# Side-chain chemistry of a minibinder against a bacterial HicA-like toxin

An arginine-rich surface poses a chemical problem: each arginine offers a charged, well-hydrated tip and a nonpolar stem, and a binder must suit one or both. On the bacterial HicA-like toxin targeted here, arginines from helix, strands and loops surround a few hydrophobic and polar side chains. All structures and binding outcomes below come from computation, not experiment.

Target sequence: MPSNHPNKHIREAICYAQSQGWTVTKAGPRAHIWGTLLCPRHTREGCRVRVMSTPRNPQSHARDIRRYVDRCPHS

Starting design: NLRRRLRRLLRIKDRLNEIFNRVDDIIDDFFDDMERRLRRAGASEREIRRNRRMQARVFNVFDEFIEDSMSIVSQMEDETERRIRAAQ

The 88-residue binder meets the site with helices 1 and 2. Each candidate is made from, and compared with, the best design so far, called the template. Swaps always refer to binder residues.

## Helix 1 and the facing arginines

The first candidate carries D14N in helix 1, where aspartate forms salt bridges with target R67 and R71. Predicted affinity decreases sharply. Asparagine only grazes target Y68, and the binder shifts position. Because the two side chains are similar in size, the negative charge probably anchors this end of the helix.

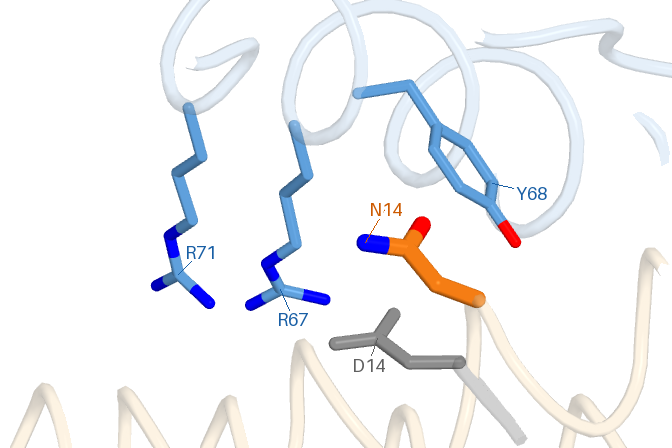
D14N is shown with target R67, Y68 and R71, with the old side chain gray, the new one orange and target residues blue. Here and below, any dashes link polar atoms that lie close in one sampled model; some don't hold up in repeat predictions, and the text doesn't count them.

D25Y and F59D are tested together. Binder D25 pairs with target R44 and R48, while F59, in helix 2, rests against target R30. The candidate is a poorer predicted binder. Tyrosine lies against R44 and R48 without neutralizing them, and the new aspartate touches R30 without forming a salt bridge. Lost charge pairing is a plausible cause, although neither swap is isolated.

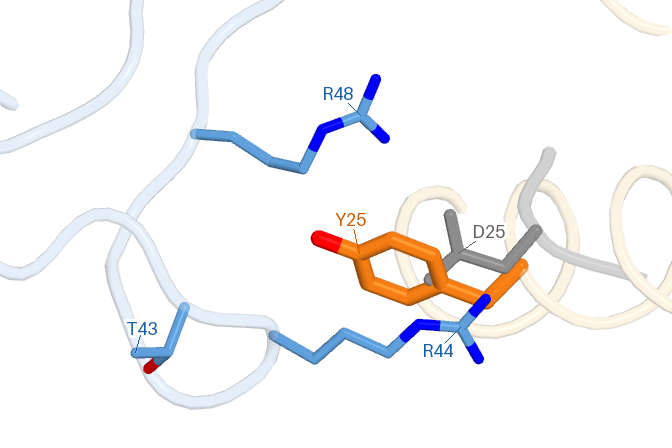
D25Y is shown with target T43, R44 and R48.

F20H replaces a helix 1 phenylalanine that scarcely reaches target R50. The predicted effect is positive, and this candidate becomes the template. Histidine settles against R50, and elsewhere binder K13 gains a hydrogen bond to target S60. A smaller, polar ring may suit the arginine better than a purely hydrophobic one.

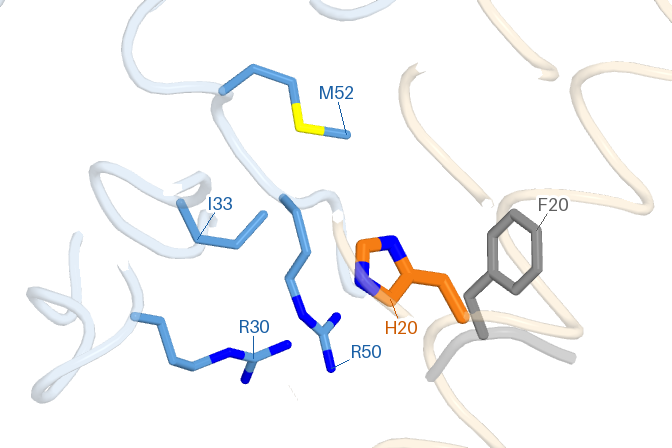
F20H is shown with target R30, I33, R50 and M52.

## The central strand and its neighboring loops

E67D shortens a helix 2 glutamate that hydrogen-bonds to target H32 and contacts target M52. The swap is predicted to be neutral and is not adopted. Aspartate keeps the M52 contact and bonds to the backbone of target R56 instead, apparently an even exchange.

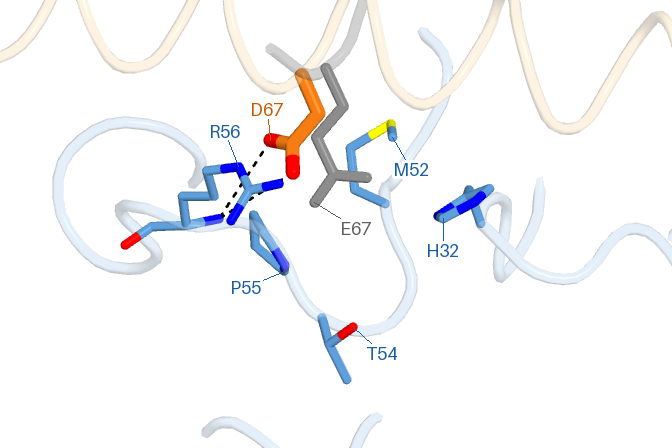
E67D is shown with target H32, M52, T54, P55 and R56.

N21L and D24H alter adjacent turns of helix 1. Binder N21 hydrogen-bonds to target R50 and the R48 backbone, and D24 forms salt bridges with target R30 and R50. Predicted binding is weaker. Leucine lies along target R48, V49 and R50, while histidine contacts target I33. The added packing seems not to repay the lost polar interactions.

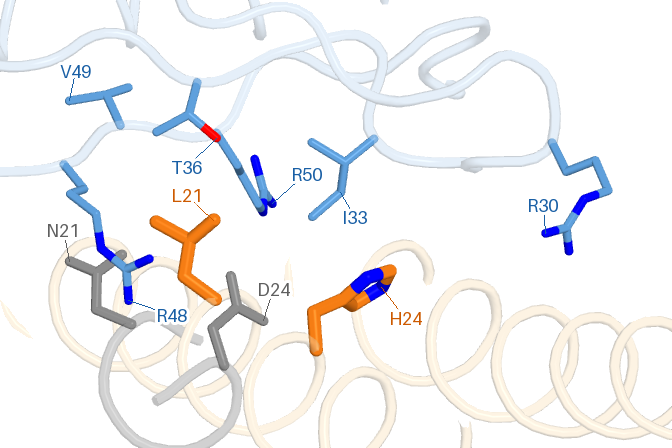
N21L and D24H are shown with target R30, I33, T36, R48, V49 and R50.

The next candidate combines D24A, F59L, E64D and E67D. In the template, D24 pairs with target R30 and R50, F59 contacts target R30, E64 contacts target H32, and E67 meets target H32 and M52. Predicted affinity increases, and all four swaps enter the template.

Alanine sits against target R50, which leucine barely reaches. Both new aspartates form salt bridges with target R56, and binder N60 now bonds to the backbone of target R30 and H32. Shorter side chains may let helix 2 seat better against these loops. No one swap can be credited, and E67D alone was neutral, but the salt bridges at position 24 appear dispensable in this setting.

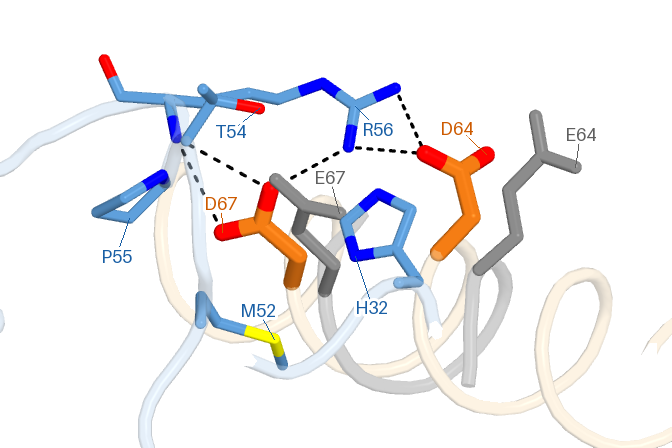
E67D and E64D are shown with target H32, M52, T54, P55 and R56.

I66M exchanges a helix 2 isoleucine that leans on target M52. It is predicted to be deleterious, so the template stands. Methionine finds no stable contact, and binder D63 loses its salt bridge to target R50. The branched, less flexible isoleucine may hold the local packing better.

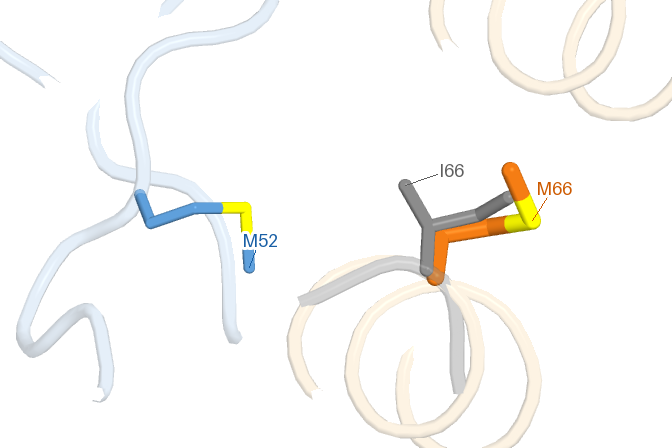
I66M is shown with target M52.

D67Y is paired with E77D. Binder D67 contacts target M52 and P55 and binds R56 through both charge and backbone; E77 pairs with target R63 but lies near the like-charged target D64. The predicted effect is negative. Tyrosine spreads across target H32, M52, T54 and P55 but lets go of R56, while the shorter acid merely brushes target S60. Either lost arginine partner could account for the result.

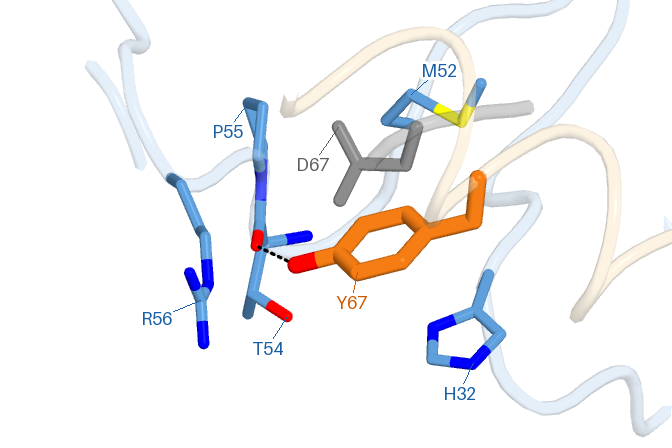
D67Y is shown with target H32, M52, T54, P55 and R56.

S71F and S74A replace helix 2 serines, the first touching target R56 and the second hydrogen-bonded to target S60. This candidate is a better predicted binder and becomes the template. Phenylalanine covers target R56 and N57, and alanine makes only glancing contact. Binder D64 turns to target H32, and both it and binder D67 lose their R56 salt bridges. An aromatic face against the arginine may more than compensate, although the two swaps are not separated.

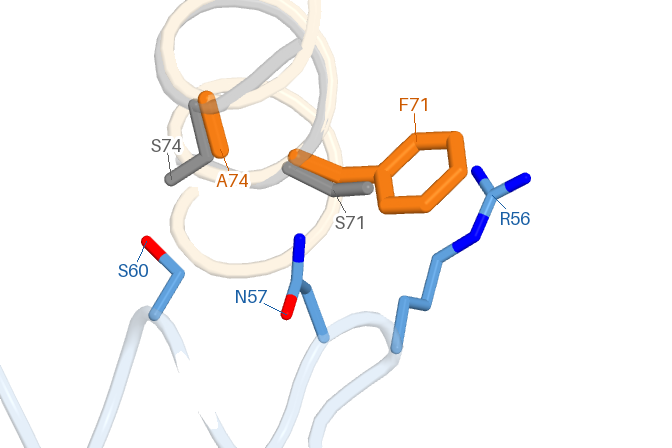
S71F and S74A are shown with target R56, N57 and S60.

## The flanks of the interface

N17L, D29W, N60Y and A74W are introduced at once. Binder N17 bonds to the target R48 backbone, D29 pairs with target R44, N60 bonds to the backbone of target R30 and H32, and A74 skims target N57 and S60. Predicted affinity decreases. Leucine contacts target V49 and Y68, W29 has no steady partner, and tyrosine rests on target H32. W74 lies against target N57, S60 and H61 and bonds to target D64. The added bulk probably fails to replace the backbone hydrogen bonds and the salt bridge.

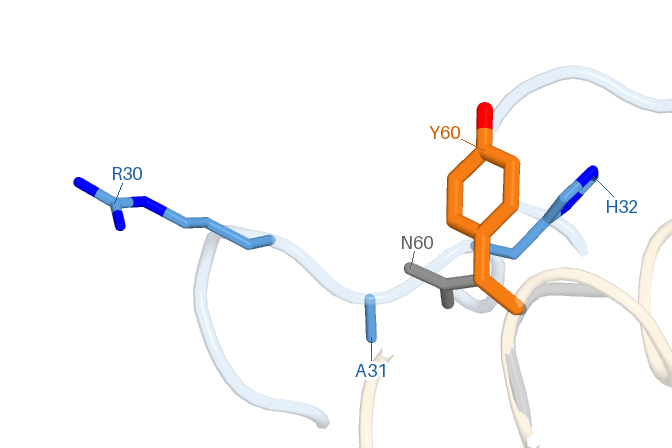
N60Y is shown with target R30, A31 and H32.

K13E accompanies A74F. Binder K13 pairs with target D64 and hydrogen-bonds to target S60 and Y68, whereas A74 hardly touches the target. Predicted binding is much weaker. Glutamate pairs with target R67 and R71, binder D14 loses R67, and phenylalanine presses on target S60, R63 and D64 as the binder shifts. Competition between neighboring acids, crowding at position 74, or both may be responsible.

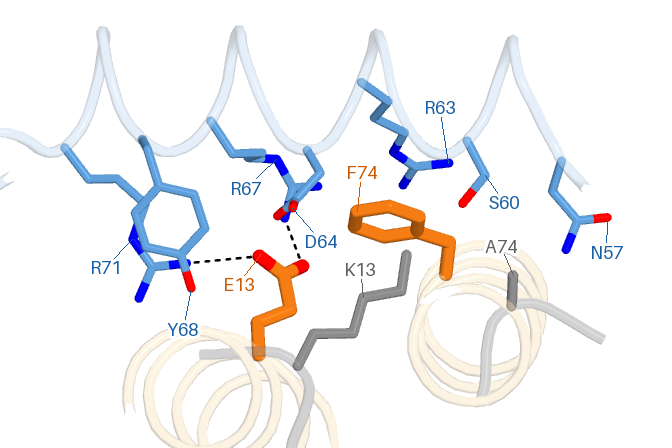
K13E and A74F are shown with target N57, S60, R63, D64, R67, Y68 and R71.

R52A and M70G trim helix 2, where R52 has no steady target contact and M70 only brushes target Y68. Predicted affinity is essentially unchanged, and the template is kept. Neither new residue engages the target, consistent with both positions contributing little.

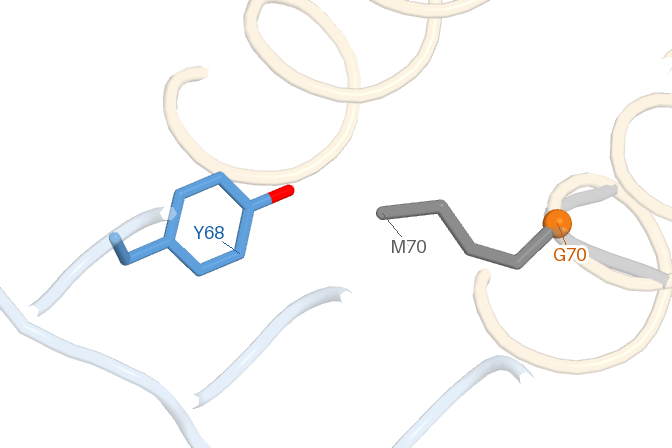
M70G is shown with target Y68.

R53P replaces a helix 2 arginine lying against target R30. The predicted effect is negligible, and the swap is not retained. Proline barely reaches R30, suggesting that the original contact matters little. Proline usually disturbs helices, and the contacts do not explain why it is tolerated here.

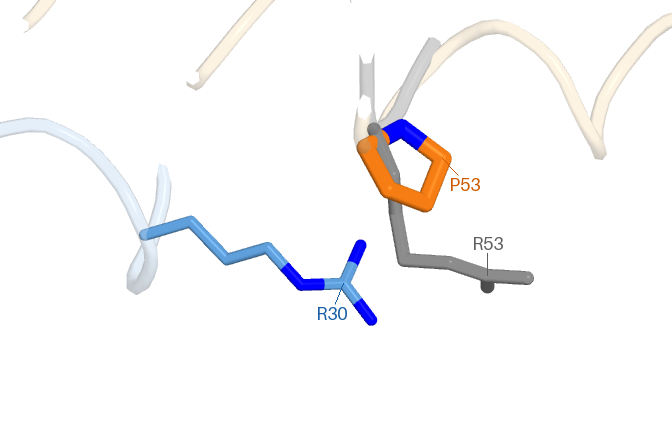
R53P is shown with target R30.

A24V and D64A alter opposite helices. Binder A24 sits against target R50, and binder D64 hydrogen-bonds to target H32. The pair is predicted to be strongly deleterious. Valine still touches R50 and alanine still touches H32, but the bond to H32 disappears, along with those from binder H20 to R50 and from binder N60 to the target backbone. Extra bulk at 24 or the missing acid at 64 may unsettle this network.

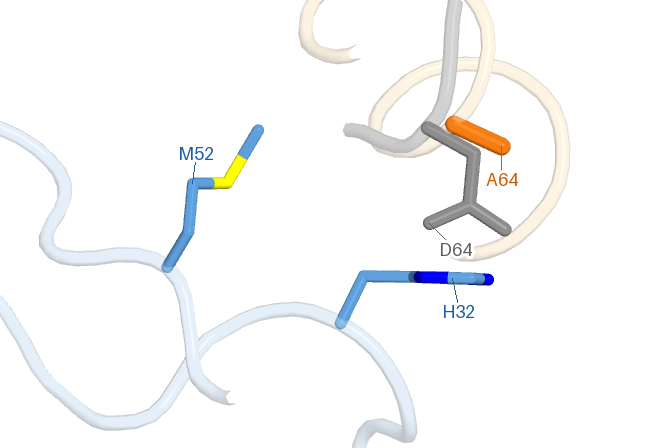
D64A is shown with target H32 and M52.

N21Q and D78S change an asparagine bonded to the target R48 backbone and an aspartate paired with target R63. Predicted binding is about the same, and neither swap is kept. Glutamine lies against target R48 and R50, while serine leaves the interface. Binder E77 takes over the R63 salt bridge, which may cushion the loss.

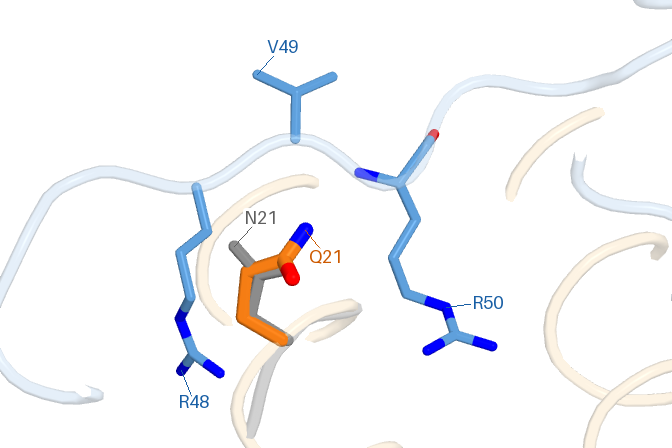
N21Q is shown with target R48, V49 and R50.

L10Y and A56I enlarge a helix 1 leucine resting on target R67 and a helix 2 alanine grazing target R30. The result is a poorer predicted binder. Tyrosine keeps the R67 contact, and isoleucine barely meets target P29. Binder H20 and N60 lose their hydrogen bonds to target R50 and the R30 backbone, respectively, perhaps because the added bulk nudges the helices.

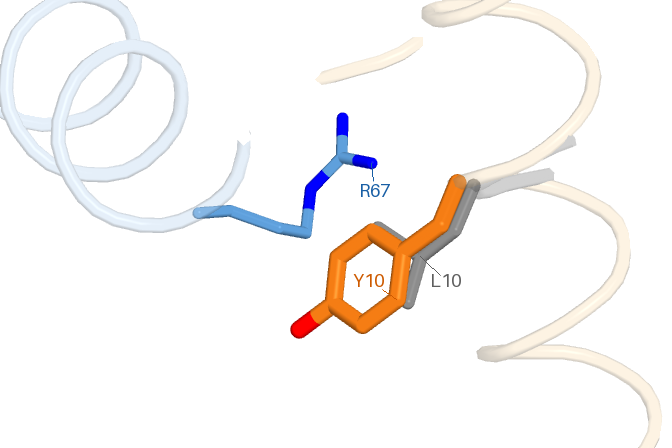
L10Y is shown with target R67.

## The assembled interface

The best design carries F20H, D24A, F59L, E64D, E67D, S71F and S74A. Its predicted binding is far stronger than that of the starting design, and its interface is modelled with confidence.

Final design: NLRRRLRRLLRIKDRLNEIHNRVADIIDDFFDDMERRLRRAGASEREIRRNRRMQARVLNVFDDFIDDSMFIVAQMEDETERRIRAAQ

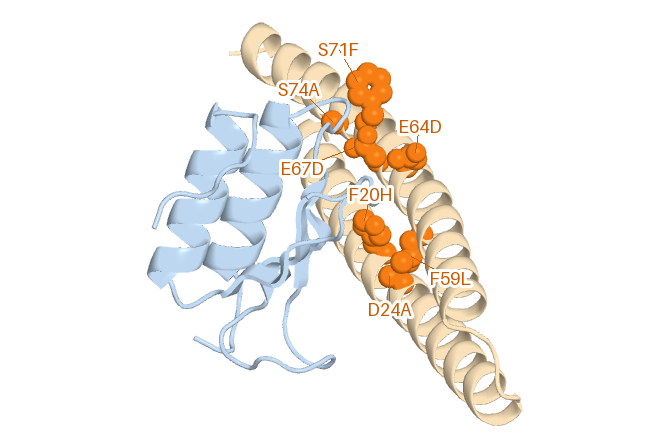
The final complex is shown with the target pale blue, the binder pale orange and side chains that differ from the start as orange spheres.

## What the predictions favor

Single swaps give the clearest guidance for the binder: an acid at 14 for target R67 and R71, histidine over phenylalanine at 20 beside target R50, and isoleucine over methionine at 66.

Combined swaps support the rest less directly. On helix 1, the predictions favor lysine at 13 for target D64, an amide at 17 for the target R48 backbone, alanine at 24, and acids at 25 and 29 near target R44. On helix 2, they favor asparagine at 60 and aspartate at 64 for the target H32 loop, aspartate at 67 and phenylalanine at 71 for target R56, and a small residue at 74. Binder positions 52, 53, 70 and 78 appear tolerant.

The predictions argue against trading well-placed salt bridges or backbone hydrogen bonds for hydrophobic bulk, and against adding acids indiscriminately. Basic as this site is, it appears to suit a binder that matches each charge locally and keeps side chains compact where the two proteins come close.